# Reading a nanobody interface with a YdcH family protein

The target is a YdcH family protein from Thiotrichales, possibly a single domain of it. The binder is a 120-residue nanobody.

Target sequence: MFGESHDLAIEFPEYKERIHDLKMHDRHFAKLYDEHSEVDAQLHRIEQGIEVHADEFVETLKLRRLHLKDEMYGLIKQAAA

Starting nanobody: QVQLVESGGGLVQPGGSLRLSCAASGFISRYSILSWVRQAPGEGFEWVSSIFRDGVTVDGDSAKGRFTTSRDDAKNTLYLQMSNLQPEDTGVYYCATGAPLSRDDPSSSWGQGTQVTVSS

Modelled complex:
């Protein structure tokens, strides 16, 4: 059950339209979004047991996913103001 | 879809060095994770190293202290500098988008590989 998606729109559903707008019109946000998606997809494969990677690599991916989410959230909040 | 082409492989003596290059047909700056993966004769794929868009690298155990991964987004090229090569480093070296361990993953692009042979 809990190989859960870390999709930003799922975590912040109240900002779904704002996230879509930023992804389409803000190049910096779009790069962050793409990187988050790439990192999340790799972690999903690892978490589902499809691929086995060293702990250091997994830890690095998790930290990068968190930092990317935090940065994008700041941009979403900034745009909403 | 990016096309990746590895080069720089060859035959070296134990203790020798090689620099592998991976030329991309598109902008590698689009990819946040790029990796080197190798396959020894008769074995599965082994992750060698990954590099992120900001230049941070994470090395597999076989690469630590001996291999250095770098990227030059202006030249659209990924590099693997290998030193102190040993016979167990023999294999085909691939560059790939992401960090795949299987060619079955359609979300990753792989090069065709370059052969590295370390023998006395």
């Amino acid at each position: 059950m809990f190989g859960e998606s870390h999709d930003l729109a799922i975590e912040f559903p109240e900002y779904k339209e704002r996230i879509h707008d930023l992804k389409m019109h803000d190049r910096h946000f779009a790069k962050l979004y793409d990187e988050h998606s790439e990192v999340d997809a790799q972690l999903h494969r690892i978490e589902q047991g499809i691929e086995v990677h060293a702990d250091e690599f997994v830890e690095t991916l998790k930290l990068r996913r968190l930092h990317l989410k935090d940065e994008m959230y700041g941009l979403i909040k900034q745009a909403a103001a | 879809q990016v096309q990746l082409v590895e080069s720089g492989g060859g035959l070296v003596q134990p203790g020798g060095s090689l620099r592998l290059s991976c030329a991309a047909s598109g902008f590698i700056s689009r990819y946040s994770i790029l990796s080197w993966v190798r396959q020894a004769p008769g074995e599965g794929f082994e992750w060698v190293s990954s590099i992120f868009r900001d230049g941070v690298t994470v090395d597999g155990d076989s690469a630590k202290g001996r291999f250095t991964t770098s990227r030059d987004d202006a030249k659209n090229t990924l590099y693997l500098q290998m030193s102190n090569l040993q016979p167990e480093d023999t294999g085909v070296y691939y560059c790939a988008t992401g960090a795949p361990l299987s060619r079955d993953d359609p979300s990753s692009s792989w090069g065709q590989g370059t052969q590295v042979t370390v023998s006395s």

The site is mostly helical. On the target, one stretch runs from K31 to R45, a loop carries E51 to A54, and a second helical stretch runs from E56 to R64. Numbering is sequential along each chain and follows no antibody scheme.

Every structure and outcome here is computed by a prediction model, not measured in a laboratory. Swaps are always in the binder, and each design is compared with the parent sequence, the best one so far.

## 1. S32->K, P100->K and D105->Y

If these three swaps are engineered into this binder, the target is predicted to find it a looser partner. In the parent, S32 of CDR1 rests on target E35 and makes a backbone hydrogen bond to target E38. In CDR3, P100 grazes target Q42 and E51, and D105 forms a salt bridge with target R45. Tyrosine cannot keep that bridge, but the model cannot place this design reliably, so the cause stays open.

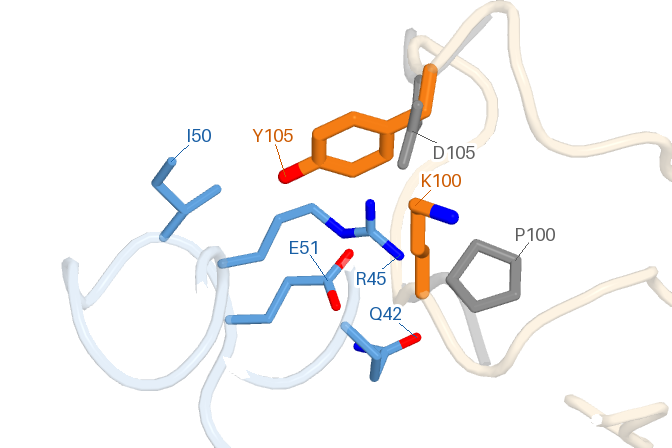
D105->Y and P100->K laid onto the parent's pose near target Q42, R45 and E51, with old side chains gray, new ones orange and target residues blue. Dashes in these pictures mark polar contacts in a single prediction; the text goes by what most predictions agree on, which may be fewer bonds.

## 2. F52->S

From what the model says, F52->S likely diminishes binding. The parent's F52, in CDR2, lies against target T60, L61 and R64, and with serine the model finds no convincing arrangement. A small hydroxyl side chain probably cannot replace the broad nonpolar surface of the ring.

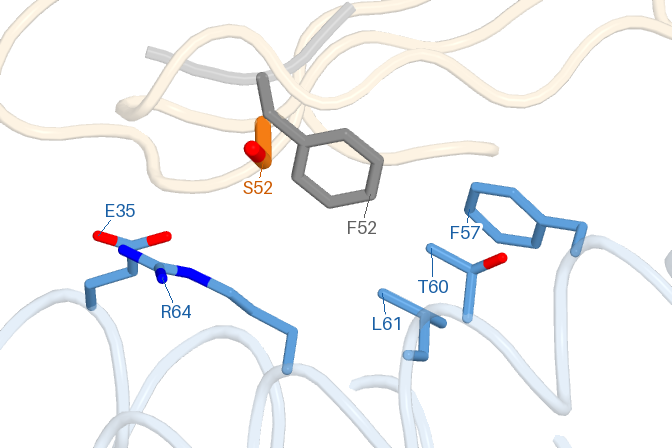
F52->S beside target F57, T60, L61 and R64.

## 3. S32->I and S102->A

Should S32->I and S102->A be made, recognition of the target is expected to deteriorate. Isoleucine puts a branched hydrocarbon where serine meets the acidic target residues E35 and E38, plausibly a poor match. S102 in CDR3 only brushes target E51. The new geometry is uncertain, and neither swap can be blamed alone.

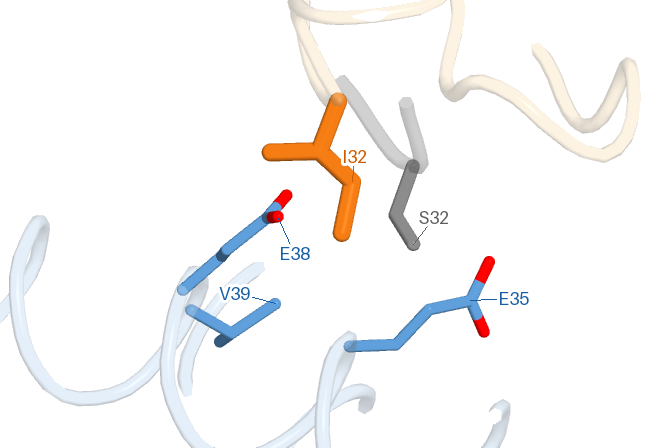
S32->I near target E35, E38 and V39.

## 4. F52->Q and A99->N

With F52->Q and A99->N engineered in, the target is predicted to find the binder a much looser partner. Glutamine removes the ring at 52. In CDR3, the parent's A99 sits against target F57 while its backbone hydrogen bonds to target Q42 and H53. Asparagine may crowd this close approach, though no dependable structure emerges to confirm it.

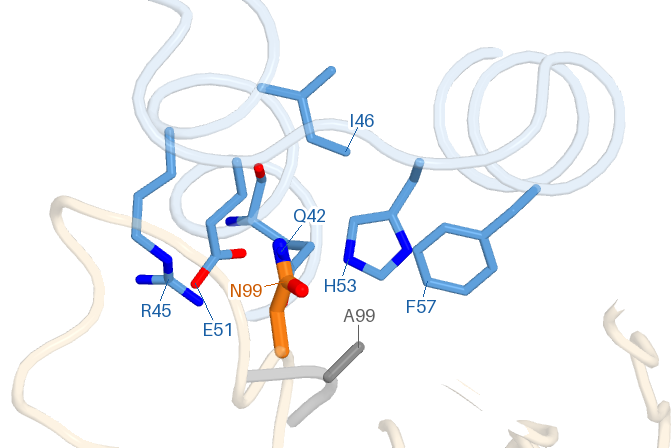
A99->N laid onto the parent's pose among target Q42, H53 and F57.

## 5. F52->N, L101->N and D105->V

The model suggests that these three swaps together likely diminish binding. Polar amides replace both the ring at 52 and CDR3's L101, which leans on target E51 and H53. Valine at 105 gives up the charge that pairs with target R45. Any of these could matter, and the model settles on no clear docking.

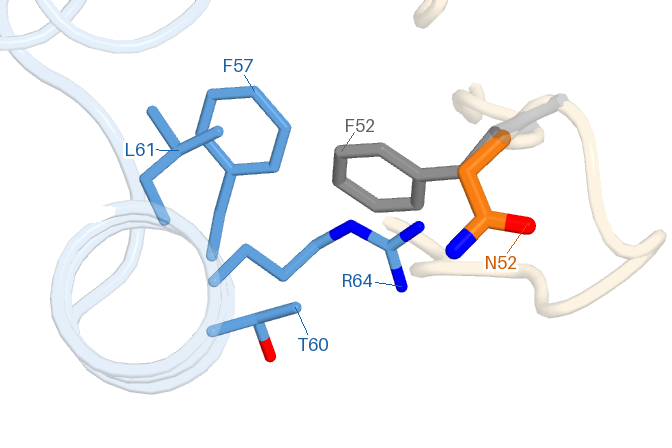
F52->N laid onto the parent's pose beside target T60, L61 and R64.

## 6. S32->N, I33->Y and S107->R

Should these three swaps be made, recognition of the target is expected to improve. N32 keeps the contact with target E35 and hydrogen bonds to target D34 as well as E38. In CDR1, I33 rests on target V39, whereas Y33 lies against target E38 and Q42 and hydrogen bonds to Q42. In CDR3, S107 only skims target R45, whereas R107 packs against it despite their like charges and forms a salt bridge with target E51.

Elsewhere, binder W47 gains contact with target A54, and binder D61 approaches the similarly charged target E56. Binder D105 loses its bridge to target R45, and binder S50 eases off target F57. The new polar contacts plausibly outweigh these costs, although no single swap can take the credit. All three are carried forward as the new parent sequence.

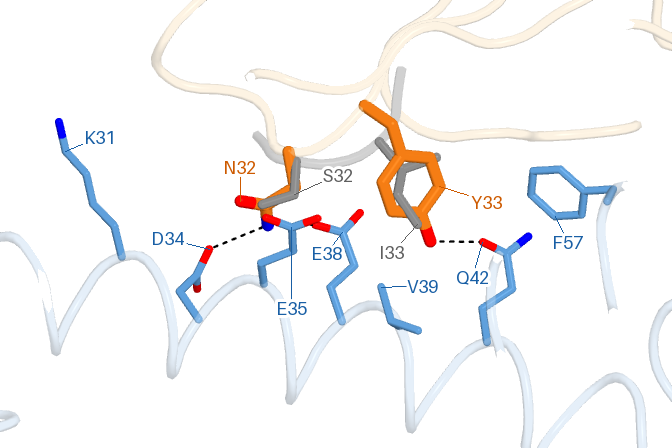
I33->Y and S32->N beside target D34, E35, E38, V39 and Q42.

## 7. L101->V

If L101->V is engineered into this binder, the target is predicted to find it a tighter partner. In the current parent, leucine packs only against target H53, while valine meets both E51 and H53. The shorter, branched side chain may sit more snugly on this loop. Binder Y33 loses its packing on target Q42 but keeps the hydrogen bond. V101 joins the parent sequence.

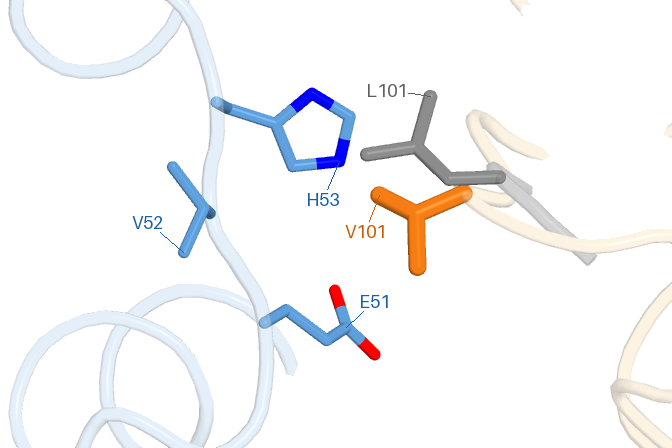
L101->V against target E51, V52 and H53.

## 8. Y33->N

From what the model says, Y33->N likely diminishes binding sharply. Tyrosine covers target E38 and hydrogen bonds to target Q42, and without it the binder's placement becomes unreliable. Asparagine can also make hydrogen bonds, so what it lacks is probably reach and nonpolar bulk, some of which the original isoleucine supplies.

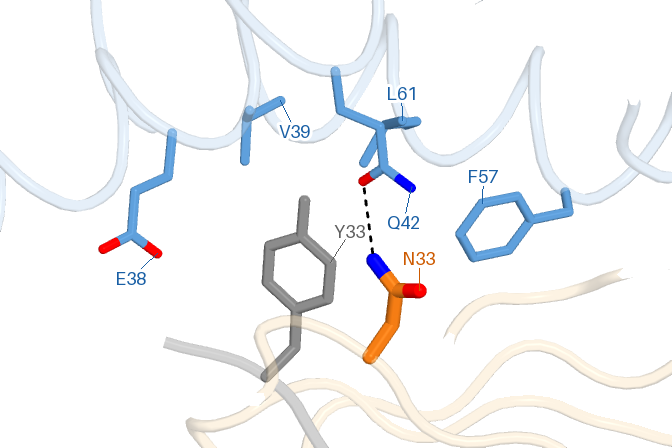
Y33->N near target E38, V39 and Q42.

## 9. F52->R

Should F52->R be made, recognition of the target is expected to deteriorate greatly. No trustworthy complex emerges. Arginine is large, but it removes the ring from target T60 and L61 and would bring a positive charge near target R64. Size alone does not appear to satisfy this position.

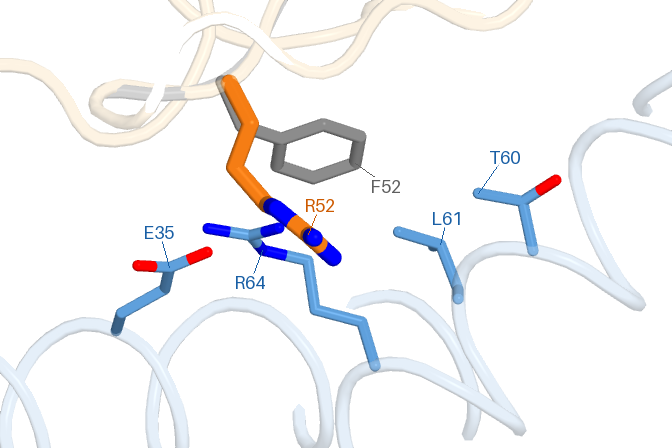
F52->R laid onto the parent's pose near target T60, L61 and R64.

## 10. A99->S

With A99->S engineered in, the target is predicted to find the binder a far looser partner, and the model no longer docks it with any certainty. Serine adds just a hydroxyl and could in principle keep the backbone bonds to target Q42 and H53. The likely inference is that the space beside target F57 suits a methyl group and little more.

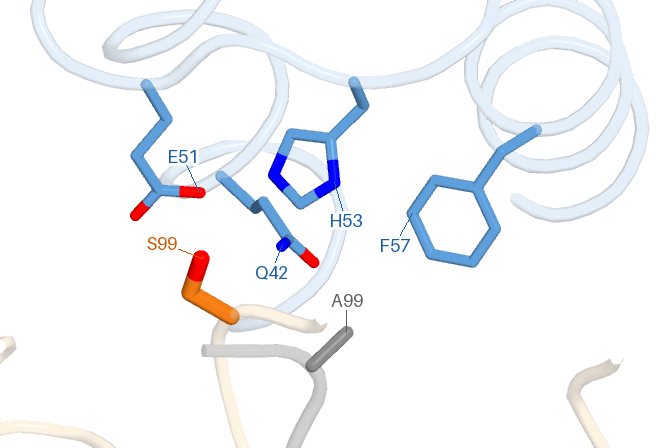
A99->S among target Q42, H53 and F57.

## 11. S50->T and D59->S

The model suggests that these two CDR2 swaps likely enhance binding. The parent's S50 hardly reaches target F57, whereas threonine, with its extra methyl group, packs against the ring. Position 59 only grazes target E56 before and after, but serine removes a negative charge near that acid. Either effect could contribute, and both swaps pass into the parent sequence.

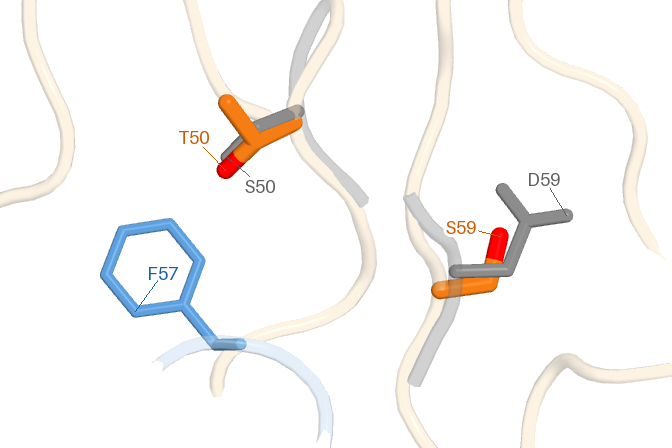
S50->T and D59->S, with target F57.

## 12. R53->G, D54->N and V101->L

Should these three swaps be made, recognition of the target is expected to deteriorate markedly. In CDR2, position 53 is marginal either way, brushing target R64 as arginine and target E35 as glycine. N54 still touches target R64 but cannot keep the salt bridge that aspartate makes. L101 loses valine's steady hold on target E51 and H53, and binder A99 loses its backbone bond to H53. The penalty may be shared between the two loops.

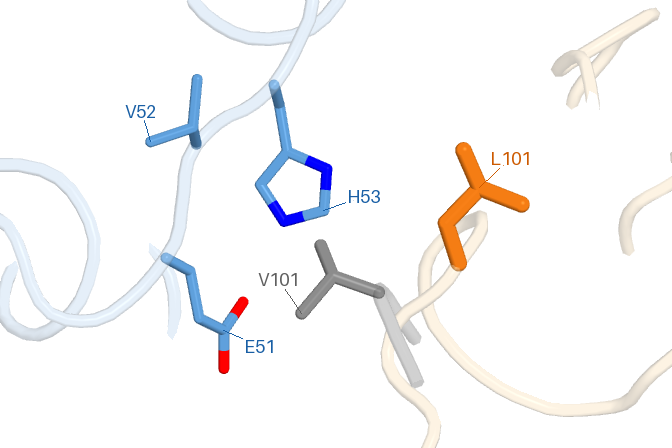
V101->L near target E51, V52 and H53.

## 13. Y33->P, F52->W and V58->I

If these three swaps are engineered into this binder, the target is predicted to find it a much looser partner. Proline removes tyrosine's contacts with target E38 and Q42 and constrains the backbone. Tryptophan enlarges the ring at 52, and isoleucine enlarges CDR2's V58, which already fits against target E56, F57 and T60. Crowding is possible, but the structure is too uncertain to separate these effects.

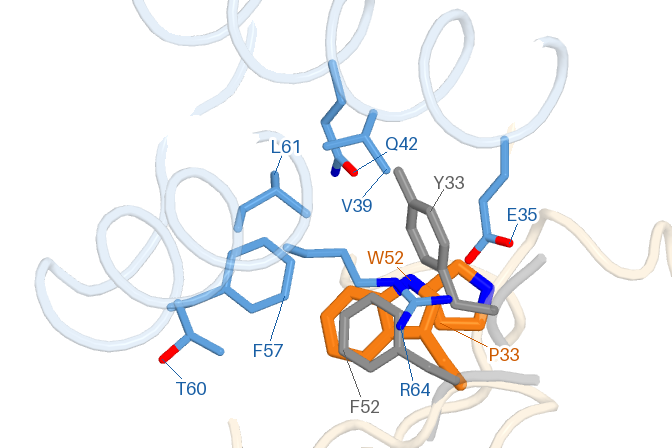
F52->W and Y33->P, with target V39, Q42, T60, L61 and R64.

## 14. I28->L and S108->A

From what the model says, I28->L with S108->A likely has little or no effect on binding. Neither position, in CDR1 and CDR3 respectively, makes lasting contact with the target before or after. Binder A99 again loses its backbone bond to target H53, which suggests that this loss alone need not be costly. The parent sequence stays as it is.

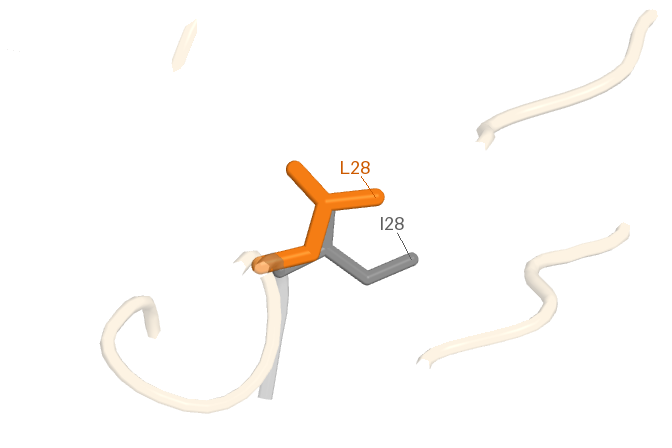
I28->L, with no target residue close enough to draw.

## 15. Y33->N, V101->Y and R107->Q

Should these three swaps be made, recognition of the target is expected to deteriorate severely. Y101 still packs against target E51 and H53, but N33 and Q107 both fall out of steady contact. That removes the hydrogen bond to target Q42 and the salt bridge to target E51. Since Y33->N is heavily penalized on its own, this design says little about tyrosine at 101.

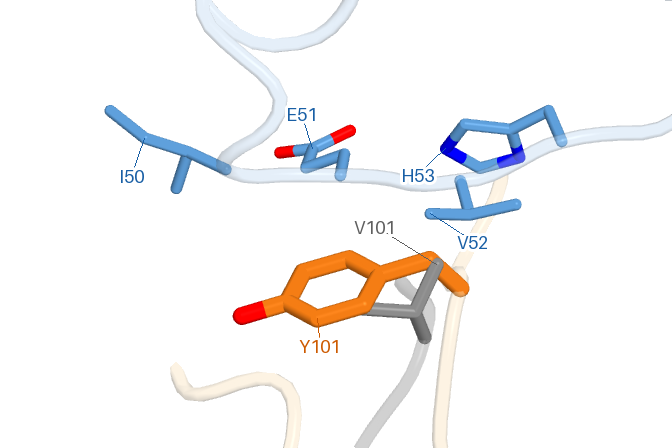
V101->Y against target E51, V52 and H53.

## 16. N32->S, V56->T and R107->S

With these three swaps engineered in, the target is predicted to find the binder a far looser partner. S32 keeps contact with target E35 and E38 but no longer bonds to D34. S107 loses touch with target R45 and E51, while CDR2 position 56 only skims target R64 either way. Binder R53 gains a salt bridge to target E35, but binder Y33 slips off target E38 and binder A99 loses its bond to target H53. The result suggests that N32, R107 or both contribute to the gain in design 6.

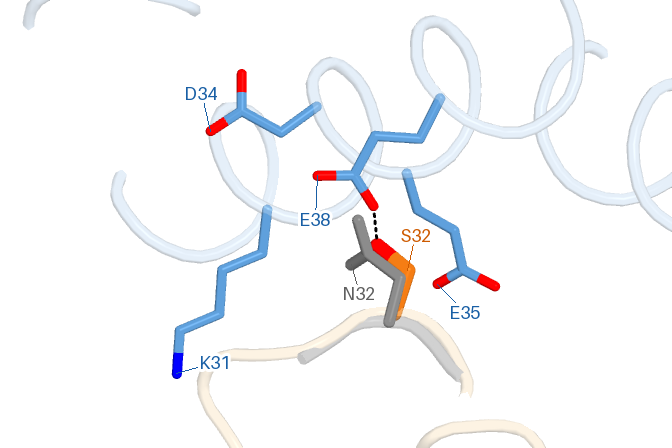
N32->S beside target K31, D34, E35 and E38.

## What the predictions favor

The best design overall is design 11, which carries S32->N, I33->Y, S50->T, D59->S, L101->V and S107->R. It is predicted to bind far better than the starting nanobody, and its interface is modelled with confidence.

Final sequence: QVQLVESGGGLVQPGGSLRLSCAASGFISRYNYLSWVRQAPGEGFEWVSTIFRDGVTVSGDSAKGRFTTSRDDAKNTLYLQMSNLQPEDTGVYYCATGAPVSRDDPRSSWGQGTQVTVSS

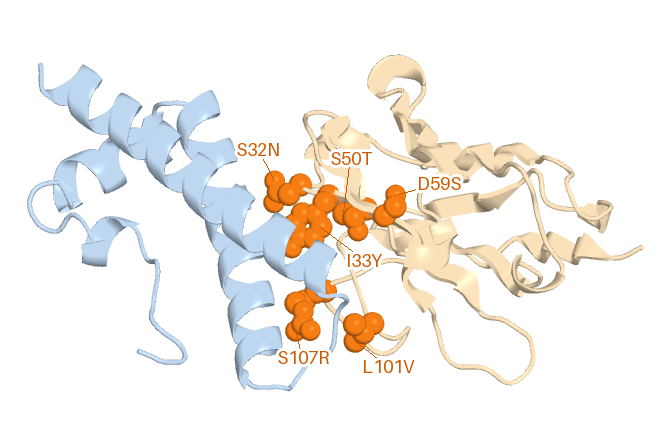
The final complex, with the target pale blue, the binder pale orange and the side chains that differ from the start as orange spheres.

Along target D34 to Q42, the predictions favor hydrogen bonding and reach, with asparagine at binder position 32 and tyrosine at 33. Around target F57 to L61, they favor closely fitted nonpolar surface: phenylalanine at binder position 52 and alanine at 99, supported by W47, T50 and V58. On the target loop at E51 and H53, they prefer valine to leucine at binder position 101.

The favored design also pairs charges, matching binder D54 with target R64, binder K64 with target E56, and binder R107 with target E51, though none of these is tested alone.

The clearest things to avoid are serine or arginine at binder position 52, asparagine at 33, and even one added hydroxyl at 99. Each of these is predicted to weaken binding by itself.